Binder, starting nanobody (VHH): QVQLQESGGGLVQAGGSLRLSCAASGSSIKNDFAGWYRQAPGKQREFVAISHGGRTKYAGSVKGRFTISRDNAKNTVYLQMNSLEPEDTAVYYCNVFRGRDAYWGQGTQVTVSA
Target, putative sterol carrier protein from Bacteroidota, possibly one domain of it: MTFEELTEKIKSLAAAKGGLGSSIKFATDNGNILIGTDGVVTNADDAADCTISVSMSDLQGLMSGDLNPMTAFMFGKIKVSGDMGVAMKLKDLF

A model of the two together, with the target as the first chain:
């Protein structure tokens, strides 16, 4: 899956949810995917309430359910900066 | 379902120690991710410590001072906090992650005075 395809899939998921009330940025090896508080998705490298540093492949694993988020966090596959409570809301998106 | 209740918070002078407990009820948490998070007024909730399968991870700001442990017979998770600093002042929350479900306690206040 390309970065552009992944961005479009995240746009679809965020639109279905109408946002999470907080902003989340995925900082990937191919670029940024920022979900605004209202669910609007951009590729801008702007500030967010929570930033999750993750590879493209691991982000896809999180979205498919093949990668457990807490396992990923404990073993360093994701790094979380900002509001950890916001990071815990990811299950509601995926 | 799992219900979590924290205890052991309070007021302590800098350099002191506290032990927080998180009692779980409803089912055994022995195979779950169990951890501690904290939130100071006006700040974001931050990670403190997590335990799973005998492995532990700590936030850099507490490593060497705080120790997470478990007593599976009591279905309880602990946070031993030593060498406390005023910057450790926060509400401390216990968390259990089972599969994709997160369970949170109500929190216990820790206040560290200079």
């Amino acid at each position: 899956m390309t970065f552009e395809e992944l961005t479009e899939k995240i746009k679809s998921l965020a639109a279905a949810k109408g946002g999470l009330g907080s902003s989340i940025k995925f900082a990937t090896d191919n670029g940024n995917i920022l979900i605004g508080t209202d669910g609007v998705v951009t590729n801008a490298d702007d500030a967010a309430d929570c930033t999750i540093s993750v590879s493209m492949s691991d982000l896809q694993g999180l979205m498919s359910g093949d990668l457990n988020p807490m396992t990923a966090f404990m073993f360093g596959k994701i790094k979380v900066s900002g509001d950890m409570g916001v990071a815990m809301k990811l299950k509601d998106l995926f | 379902q799992v219900q979590l209740q924290e205890s052991g918070g309070g007021l302590v002078q800098a350099g002191g120690s506290l032990r927080l407990s998180c009692a779980a009820s409803g089912s055994s948490i022995k195979n779950d991710f169990a951890g501690w998070y904290r939130q100071a007024p006006g700040k974001q909730r931050e990670f403190v410590a997590i335990s799973h399968g005998g492995r532990t991870k700590y936030a850099g700001s507490v490593k060497g001072r705080f120790t997470i442990s478990r007593d599976n017979a009591k279905n309880t998770v602990y946070l031993q906090m030593n060498s406390l600093e005023p910057e450790d002042t926060a509400v401390y929350y216990c968390n259990v992650f089972r599969g994709r479900d997160a369970y949170w306690g109500q929190g216990t206040q820790v206040t560290v005075s200079a």

Both chains are numbered sequentially from the first residue shown, not by an antibody scheme. The structures are computed models, and every effect reported here rests on how a structure prediction model scored the interface; nothing was measured.

The site on the target was greasy and rich in methionine. Its helices supplied Pro69, Met70, Thr71, Phe73, Met74, Phe75, Met84, Gly85, Met88 and Lys91, while loops added Asp49, Gly65, Asn68, Gly82 and Asp83 at the rim. In the starting model, the binder's Phe33 in CDR1 lay against target Met70, Thr71 and Met74. CDR2 placed Ile50 on Met74, Arg55 on Phe75 and Lys57 on Phe73 and Met74. In CDR3, Phe97 covered Met70 and Met88, and the backbone of Gly99 hydrogen-bonded to Asn68. The binder's framework joined in too: Tyr37, Phe47 and Trp104 sat on the hydrophobic surface, while Gln44 and Arg45 made hydrogen bonds around Asp49, Asp83 and Met84.

## Step 1: Phe33Pro

The first swap replaced the binder's Phe33, the CDR1 ring resting on target Met70, Thr71 and Met74, with proline. It was expected to hurt, so the template kept Phe33. The model could not place Pro33 with any certainty. Proline is smaller and has no aromatic ring, which probably left the methionines less well covered.

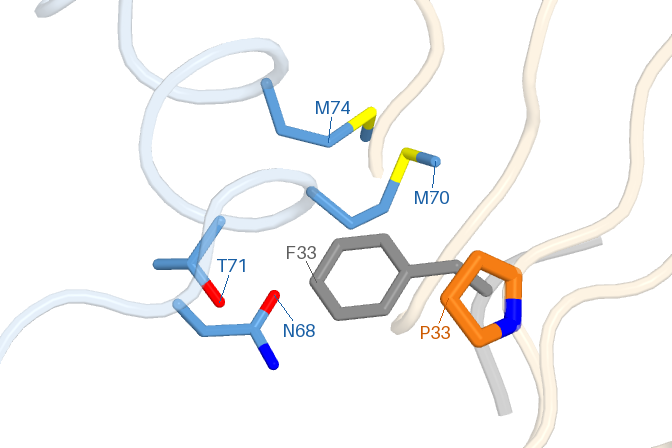
Phe33Pro, with the old side chain in gray, the new one in orange and target residues Asn68, Met70, Thr71 and Met74 in blue. The close-ups each come from a single predicted structure, whose polar contacts are dashed; the description keeps to bonds found in a majority of the models.

## Step 2: Phe33Gln + Gly99Leu

This step changed two binder loops: Phe33, on Met70, Thr71 and Met74, became glutamine, and Gly99 in CDR3, whose backbone hydrogen-bonded to target Asn68, became leucine. The pair came out far behind in the prediction and was dropped. Neither new residue settled into a reliable position. Losing the ring at 33 may have contributed, but the two effects cannot be separated.

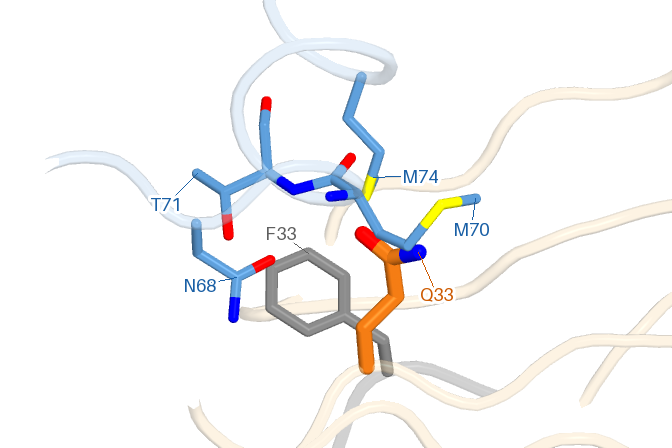
Phe33Gln beside target residues Asn68, Met70, Thr71 and Met74.

## Step 3: Ser51Thr + Asn95Asp

Here CDR2 Ser51, which only grazed target Met74, became threonine, and CDR3 Asn95, at the edge of Met88, became aspartate. The prediction hardly moved, and the template stayed as it was. Both new side chains kept the same marginal contacts, which probably explains why so little changed.

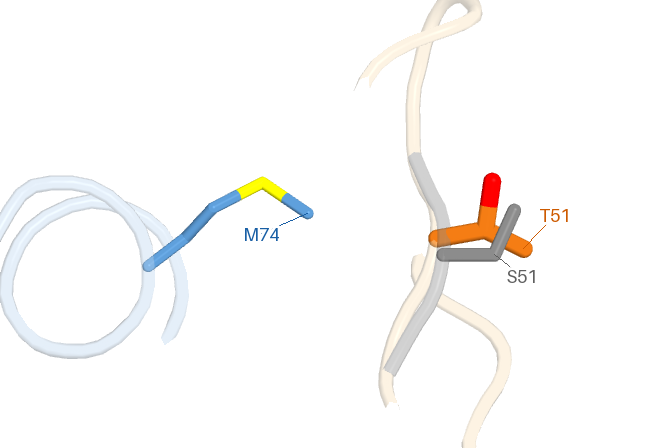
Ser51Thr beside target Met74.

## Step 4: Ser51Ile

The same CDR2 serine, still at the fringe of Met74, was now swapped for isoleucine. Predicted affinity was about level, so serine stayed. Ile51 came no closer to Met74 in any meaningful way, and its extra greasy bulk probably found little to cover. Elsewhere, the binder's Arg100 gained a hydrogen bond to the backbone of target Lys91, with no visible benefit overall.

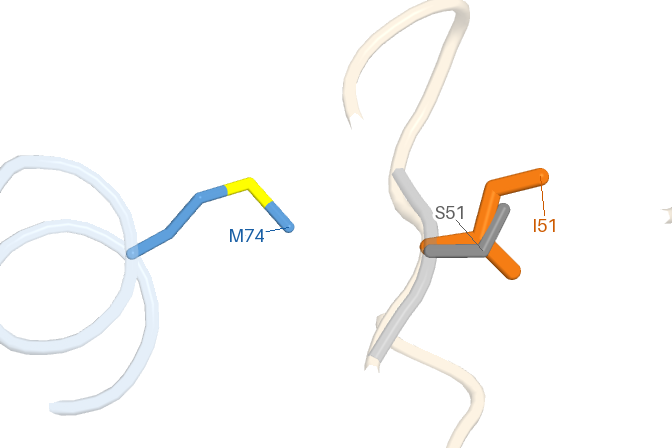
Ser51Ile beside target Met74.

## Step 5: Arg55Asn

Arg55, in the binder's CDR2, lay against target Phe75. Replacing it with asparagine was expected to make no real difference, and the template was left alone. The shorter Asn55 touched both Met74 and Phe75, so contact with the target survived the loss of length and charge. That suggests the arginine's charge was not doing essential work here.

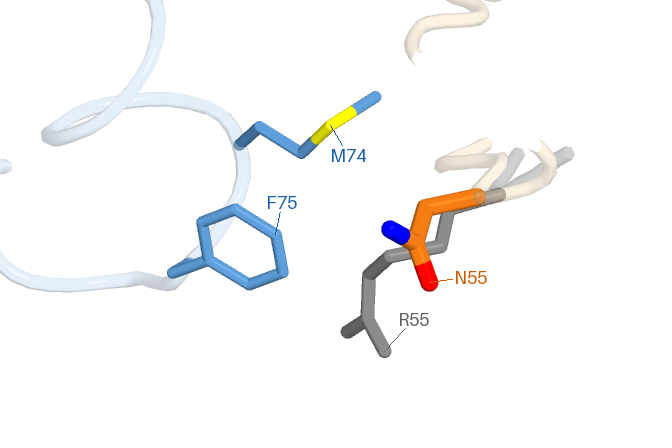
Arg55Asn beside target residues Met74 and Phe75.

## Step 6: Ala102Phe

Ala102, in CDR3, was a small side chain at the margin of target Lys91. The swap put phenylalanine there. It was expected to help, and Phe102 became part of the template. The new ring reached Met70, Met88 and Lys91, while the binder's Phe97 gave up its contact with Met88. A likely reason is that a large aromatic group buries more of this methionine-rich surface than a single methyl can.

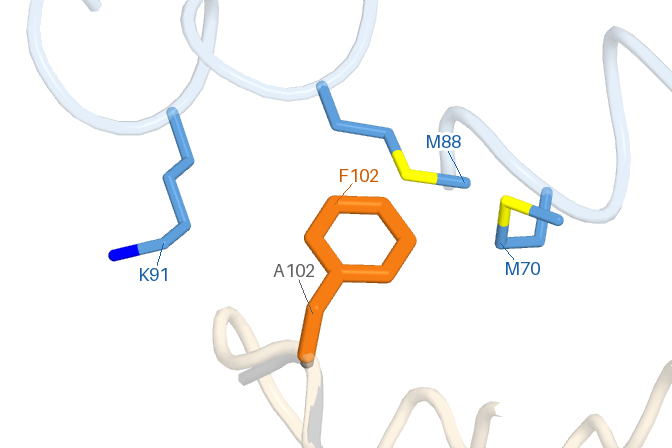
Ala102Phe beside target residues Met70, Met88 and Lys91.

## Step 7: Phe33His + Phe97Tyr

Two of the binder's aromatics changed together. Phe33 still covered Met70, Thr71 and Met74, and Phe97 now sat on Pro69 and Met70. They became histidine and tyrosine. The pair came out ahead in the prediction, and both were carried forward. His33 kept all of Phe33's packing and added hydrogen bonds to Thr71, at its backbone and its side chain; Tyr97 kept the contacts of Phe97. Polar groups on retained rings may have helped, but this step could not say which swap mattered.

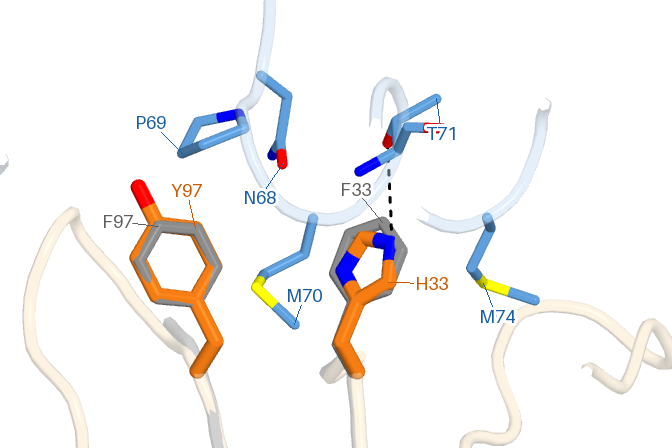
Phe33His and Phe97Tyr beside target residues Asn68, Pro69, Met70, Thr71 and Met74.

## Step 8: Lys30Ser + His33Phe

This step returned His33, with its packing on Met70, Thr71 and Met74 and its hydrogen bonds to Thr71, to phenylalanine. It also changed Lys30, a CDR1 residue with no lasting contact on the target, to serine. Together they were expected to reduce affinity, and the template kept His33 and Lys30. Phe33 recovered the packing but not the hydrogen bonds, a plausible cause of the loss, though Lys30Ser had yet to be judged alone.

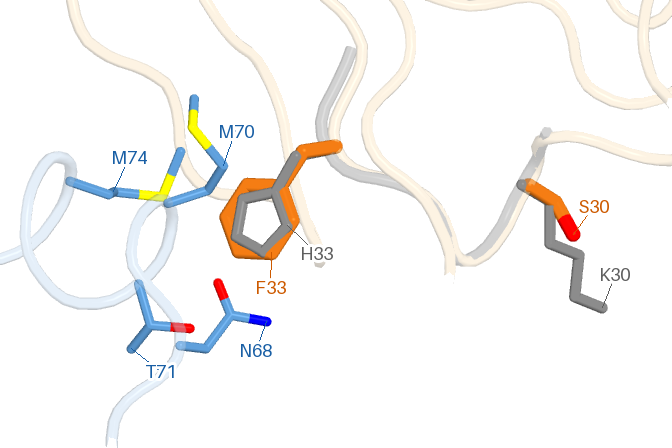
His33Phe and Lys30Ser beside target residues Asn68, Met70, Thr71 and Met74.

## Step 9: Arg55Tyr

CDR2 Arg55, on target Phe75, was swapped for tyrosine. The prediction barely distinguished the two, so arginine remained. Tyr55 lay on Phe75 as the arginine had. One flat, partly polar side chain seems to have stood in for another without adding much contact.

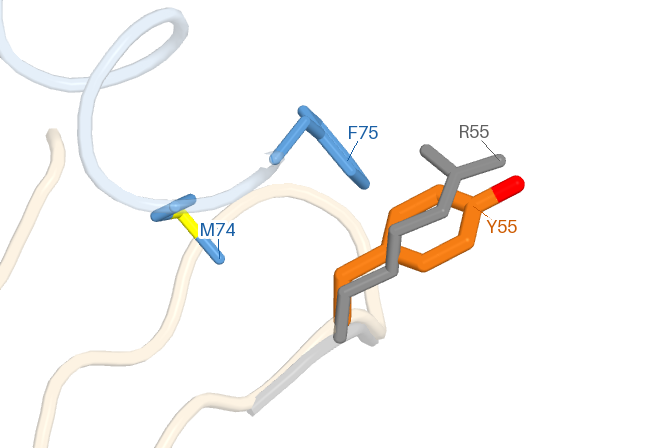
Arg55Tyr beside target residues Met74 and Phe75.

## Step 10: Arg55Trp + Arg100Trp

Two of the binder's arginines became tryptophan: Arg55, on Phe75, and CDR3 Arg100, which skimmed target Lys91 and Phe94. The double swap was expected to hurt badly and was rejected. The model was sure of neither tryptophan's position. Both are very bulky, so poor fit is a reasonable guess, but the blame cannot be divided.

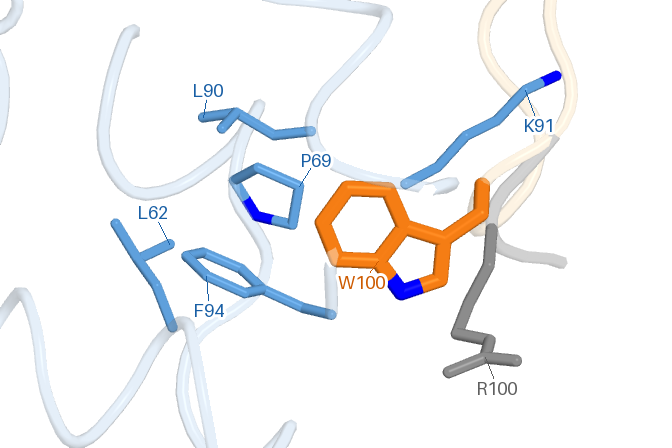
Arg100Trp beside target residues Leu62, Pro69, Leu90, Lys91 and Phe94.

## Step 11: His52Asn + Tyr97Asp

CDR2 His52, on target Met74, became asparagine, while Tyr97, on Pro69 and Met70, became aspartate. The result fell far behind in the prediction, and the template held. Asn52 still touched Met74. Asp97 kept Met70, lost Pro69 and formed a salt bridge with target Lys91, but the binder's Asp101 lost its own salt bridge to that lysine. His33 also lost its hydrogen bond to the Thr71 side chain. A small charged group probably suits this greasy patch poorly, though His52Asn may have played a part.

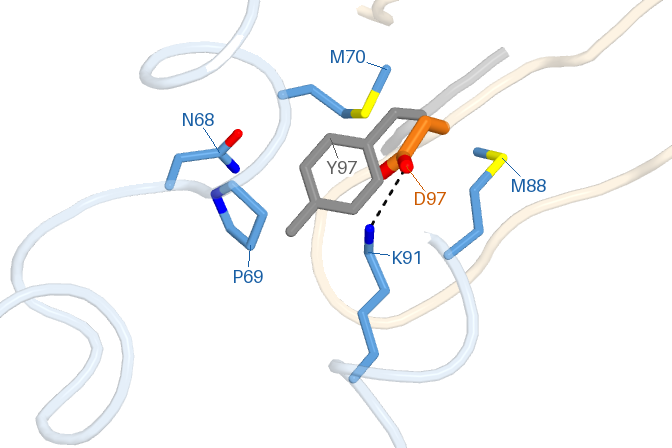
Tyr97Asp beside target residues Asn68, Pro69, Met70, Met88 and Lys91.

## Step 12: Lys30Ser

Lys30, without a stable partner on the target, was changed to serine by itself. Predicted affinity was essentially unchanged, and lysine stayed. Ser30 found no partner either, which fits the flat result. It also points to His33Phe as the main source of the loss when the two were combined.

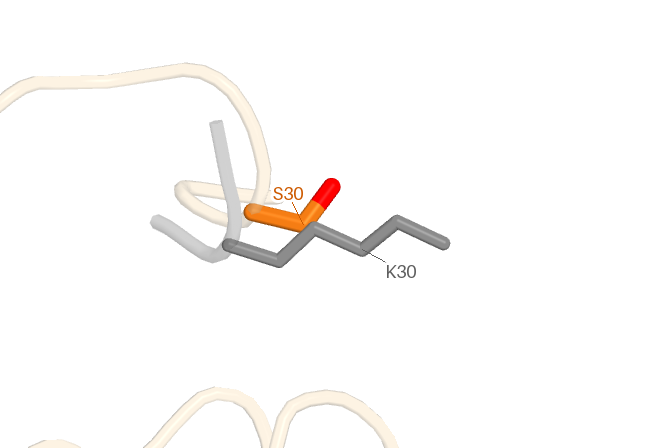
Lys30Ser, where no target residue is close enough to be drawn.

## Step 13: Tyr97Val

Tyr97, the CDR3 ring on target Pro69 and Met70, was swapped for valine alone. This was expected to hurt severely, so tyrosine stayed. Val97 held on to Met70 but not Pro69, and the binder's Asp101 lost its salt bridge with Lys91. Valine is hydrophobic but small and not aromatic, so it probably covered too little of the surface.

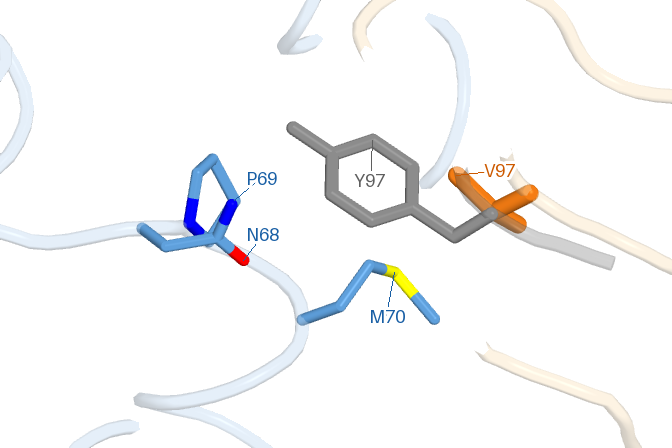
Tyr97Val beside target residues Asn68, Pro69 and Met70.

## Step 14: Lys30Ser + Asn31Asp

Two neighbors in CDR1, Lys30 and Asn31, neither with a settled contact on the target, became serine and aspartate. The prediction called it a near tie, and the template did not change. Both new residues remained without a partner, so even this shift in charge appears to have had little to act on.

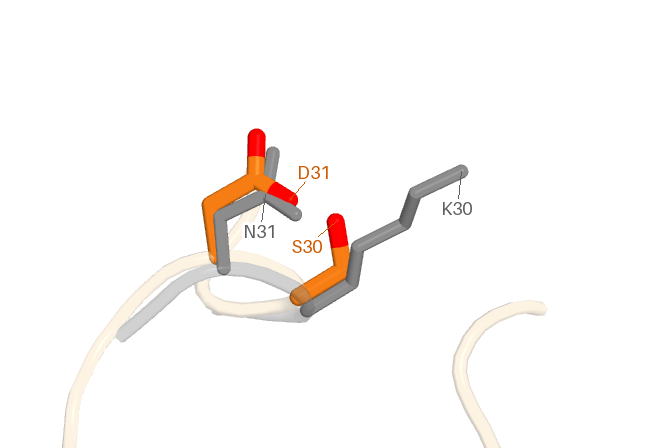
Lys30Ser and Asn31Asp, where no target residue is close enough to be drawn.

## Step 15: Arg55Trp + Tyr97Trp

Arg55, on target Phe75, and Tyr97, on Pro69 and Met70, both became tryptophan. The combination came out far behind in the prediction and was set aside. Each tryptophan kept its predecessor's contacts, yet the binder's Phe102 lost its hold on Met70. Crowding by the larger rings is possible, but the contacts only partly explain so large a drop, and neither swap can be singled out.

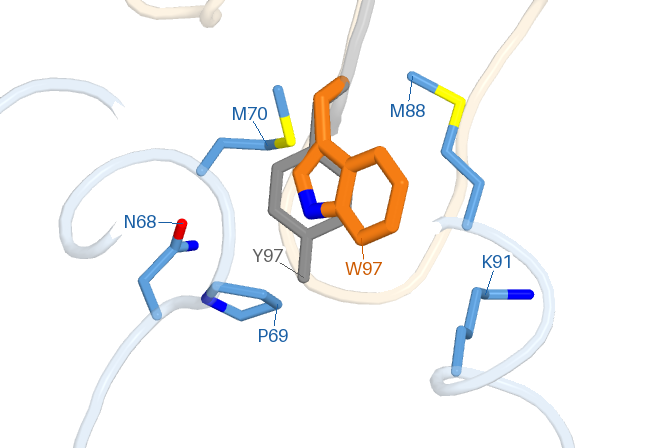
Tyr97Trp beside target residues Asn68, Pro69, Met70, Met88 and Lys91.

## Step 16: Asn31Asp

Asn31, still without a steady contact on the target, became aspartate on its own. No meaningful change was predicted, and asparagine was retained. Asp31 also made no lasting contact, consistent with a position that contributes little directly.

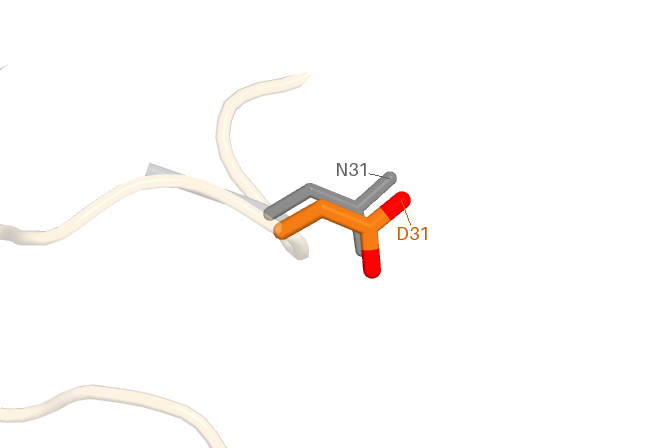
Asn31Asp, where no target residue is close enough to be drawn.

## Step 17: His33Leu

His33, packed on Met70, Thr71 and Met74 and hydrogen-bonded to Thr71, was swapped for leucine. Affinity was expected to fall sharply, and histidine stayed. Leu33 touched only Met70, and Tyr97 lost Pro69. New contacts from Ile50 to Phe73 and from Arg100 to the Lys91 backbone did not make up for it. Leucine is greasy but has neither a ring nor a hydrogen-bonding side chain, the likeliest reason for the loss.

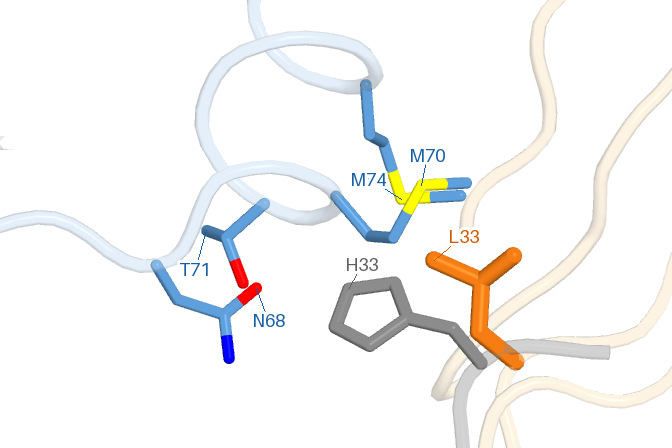
His33Leu beside target residues Asn68, Met70, Thr71 and Met74.

## Step 18: Arg55Tyr + Arg98Gln

Arg55, on target Phe75, became tyrosine again, this time alongside CDR3 Arg98, which had no steady contact and became glutamine. The pair was expected to enhance affinity, and both were adopted. Tyr55 now reached Met74 as well as Phe75, while Gln98 stayed without a partner. Nearby, Tyr97 gained Asn68, Asn95 gained Met88, and the backbone of Arg45 hydrogen-bonded to Asp83 as Gln44 lost its bond to that residue's backbone. Since Arg55Tyr alone had been neutral, Arg98Gln probably mattered, alone or in combination, but the contacts do not show how.

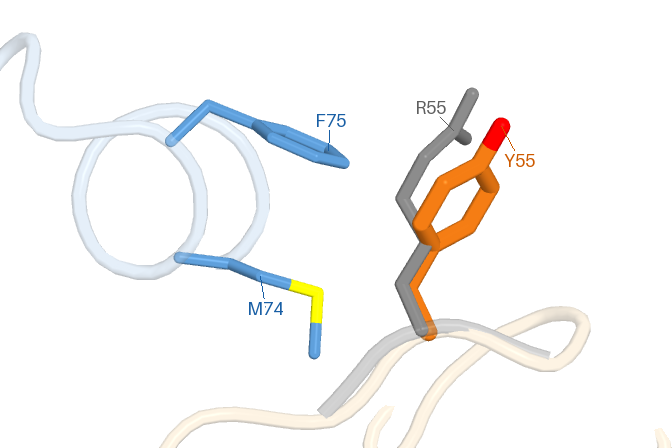
Arg55Tyr beside target residues Met74 and Phe75.

## The resulting design

This last template was the best design overall, carrying Phe33His, Arg55Tyr, Phe97Tyr, Arg98Gln and Ala102Phe. It was predicted to bind far better than the start, with a confidently modeled interface.

Final binder: QVQLQESGGGLVQAGGSLRLSCAASGSSIKNDHAGWYRQAPGKQREFVAISHGGYTKYAGSVKGRFTISRDNAKNTVYLQMNSLEPEDTAVYYCNVYQGRDFYWGQGTQVTVSA

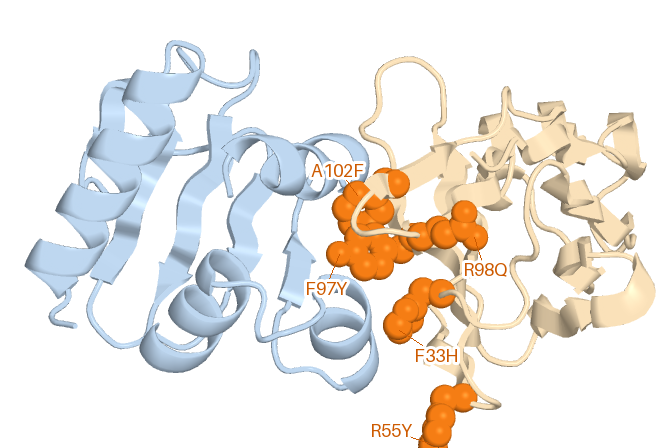
The whole final complex, with the target in pale blue, the binder in pale orange and the side chains that differ from the start as orange spheres.

## What this target wants from a binder

The predictions favor broad aromatic cover over the methionine-rich helices, with polar groups where they can find a partner. Position 33 needs a ring: histidine did best, probably because it adds hydrogen bonds to Thr71, phenylalanine was second, and proline and leucine lost ground. Glutamine also failed, though only alongside Gly99Leu.

Position 97 wants a phenylalanine or tyrosine on Pro69 and Met70. Valine was clearly poor there; aspartate and tryptophan appeared only in losing pairs. Tyrosine's edge over phenylalanine was never tested alone. At 102, a large aromatic that reaches Met70, Met88 and Lys91 is favored over alanine.

Position 55 is forgiving: arginine, asparagine and tyrosine scored alike on their own. Tryptophan there is best avoided, with the caution that it was only tried in pairs. Glutamine at 98 looks promising but needs a test by itself. Positions 30, 31 and 51 offer little to gain from the swaps tried.

The rest of the interface is worth keeping: Ile50, His52 and Lys57 on the Phe73 and Met74 side, Tyr37, Phe47 and Trp104 on the hydrophobic surface, Gln44 and Arg45 at the polar rim, and Asp101 paired with Lys91. Apart from His52, these were never varied, so their importance is inferred from contacts alone.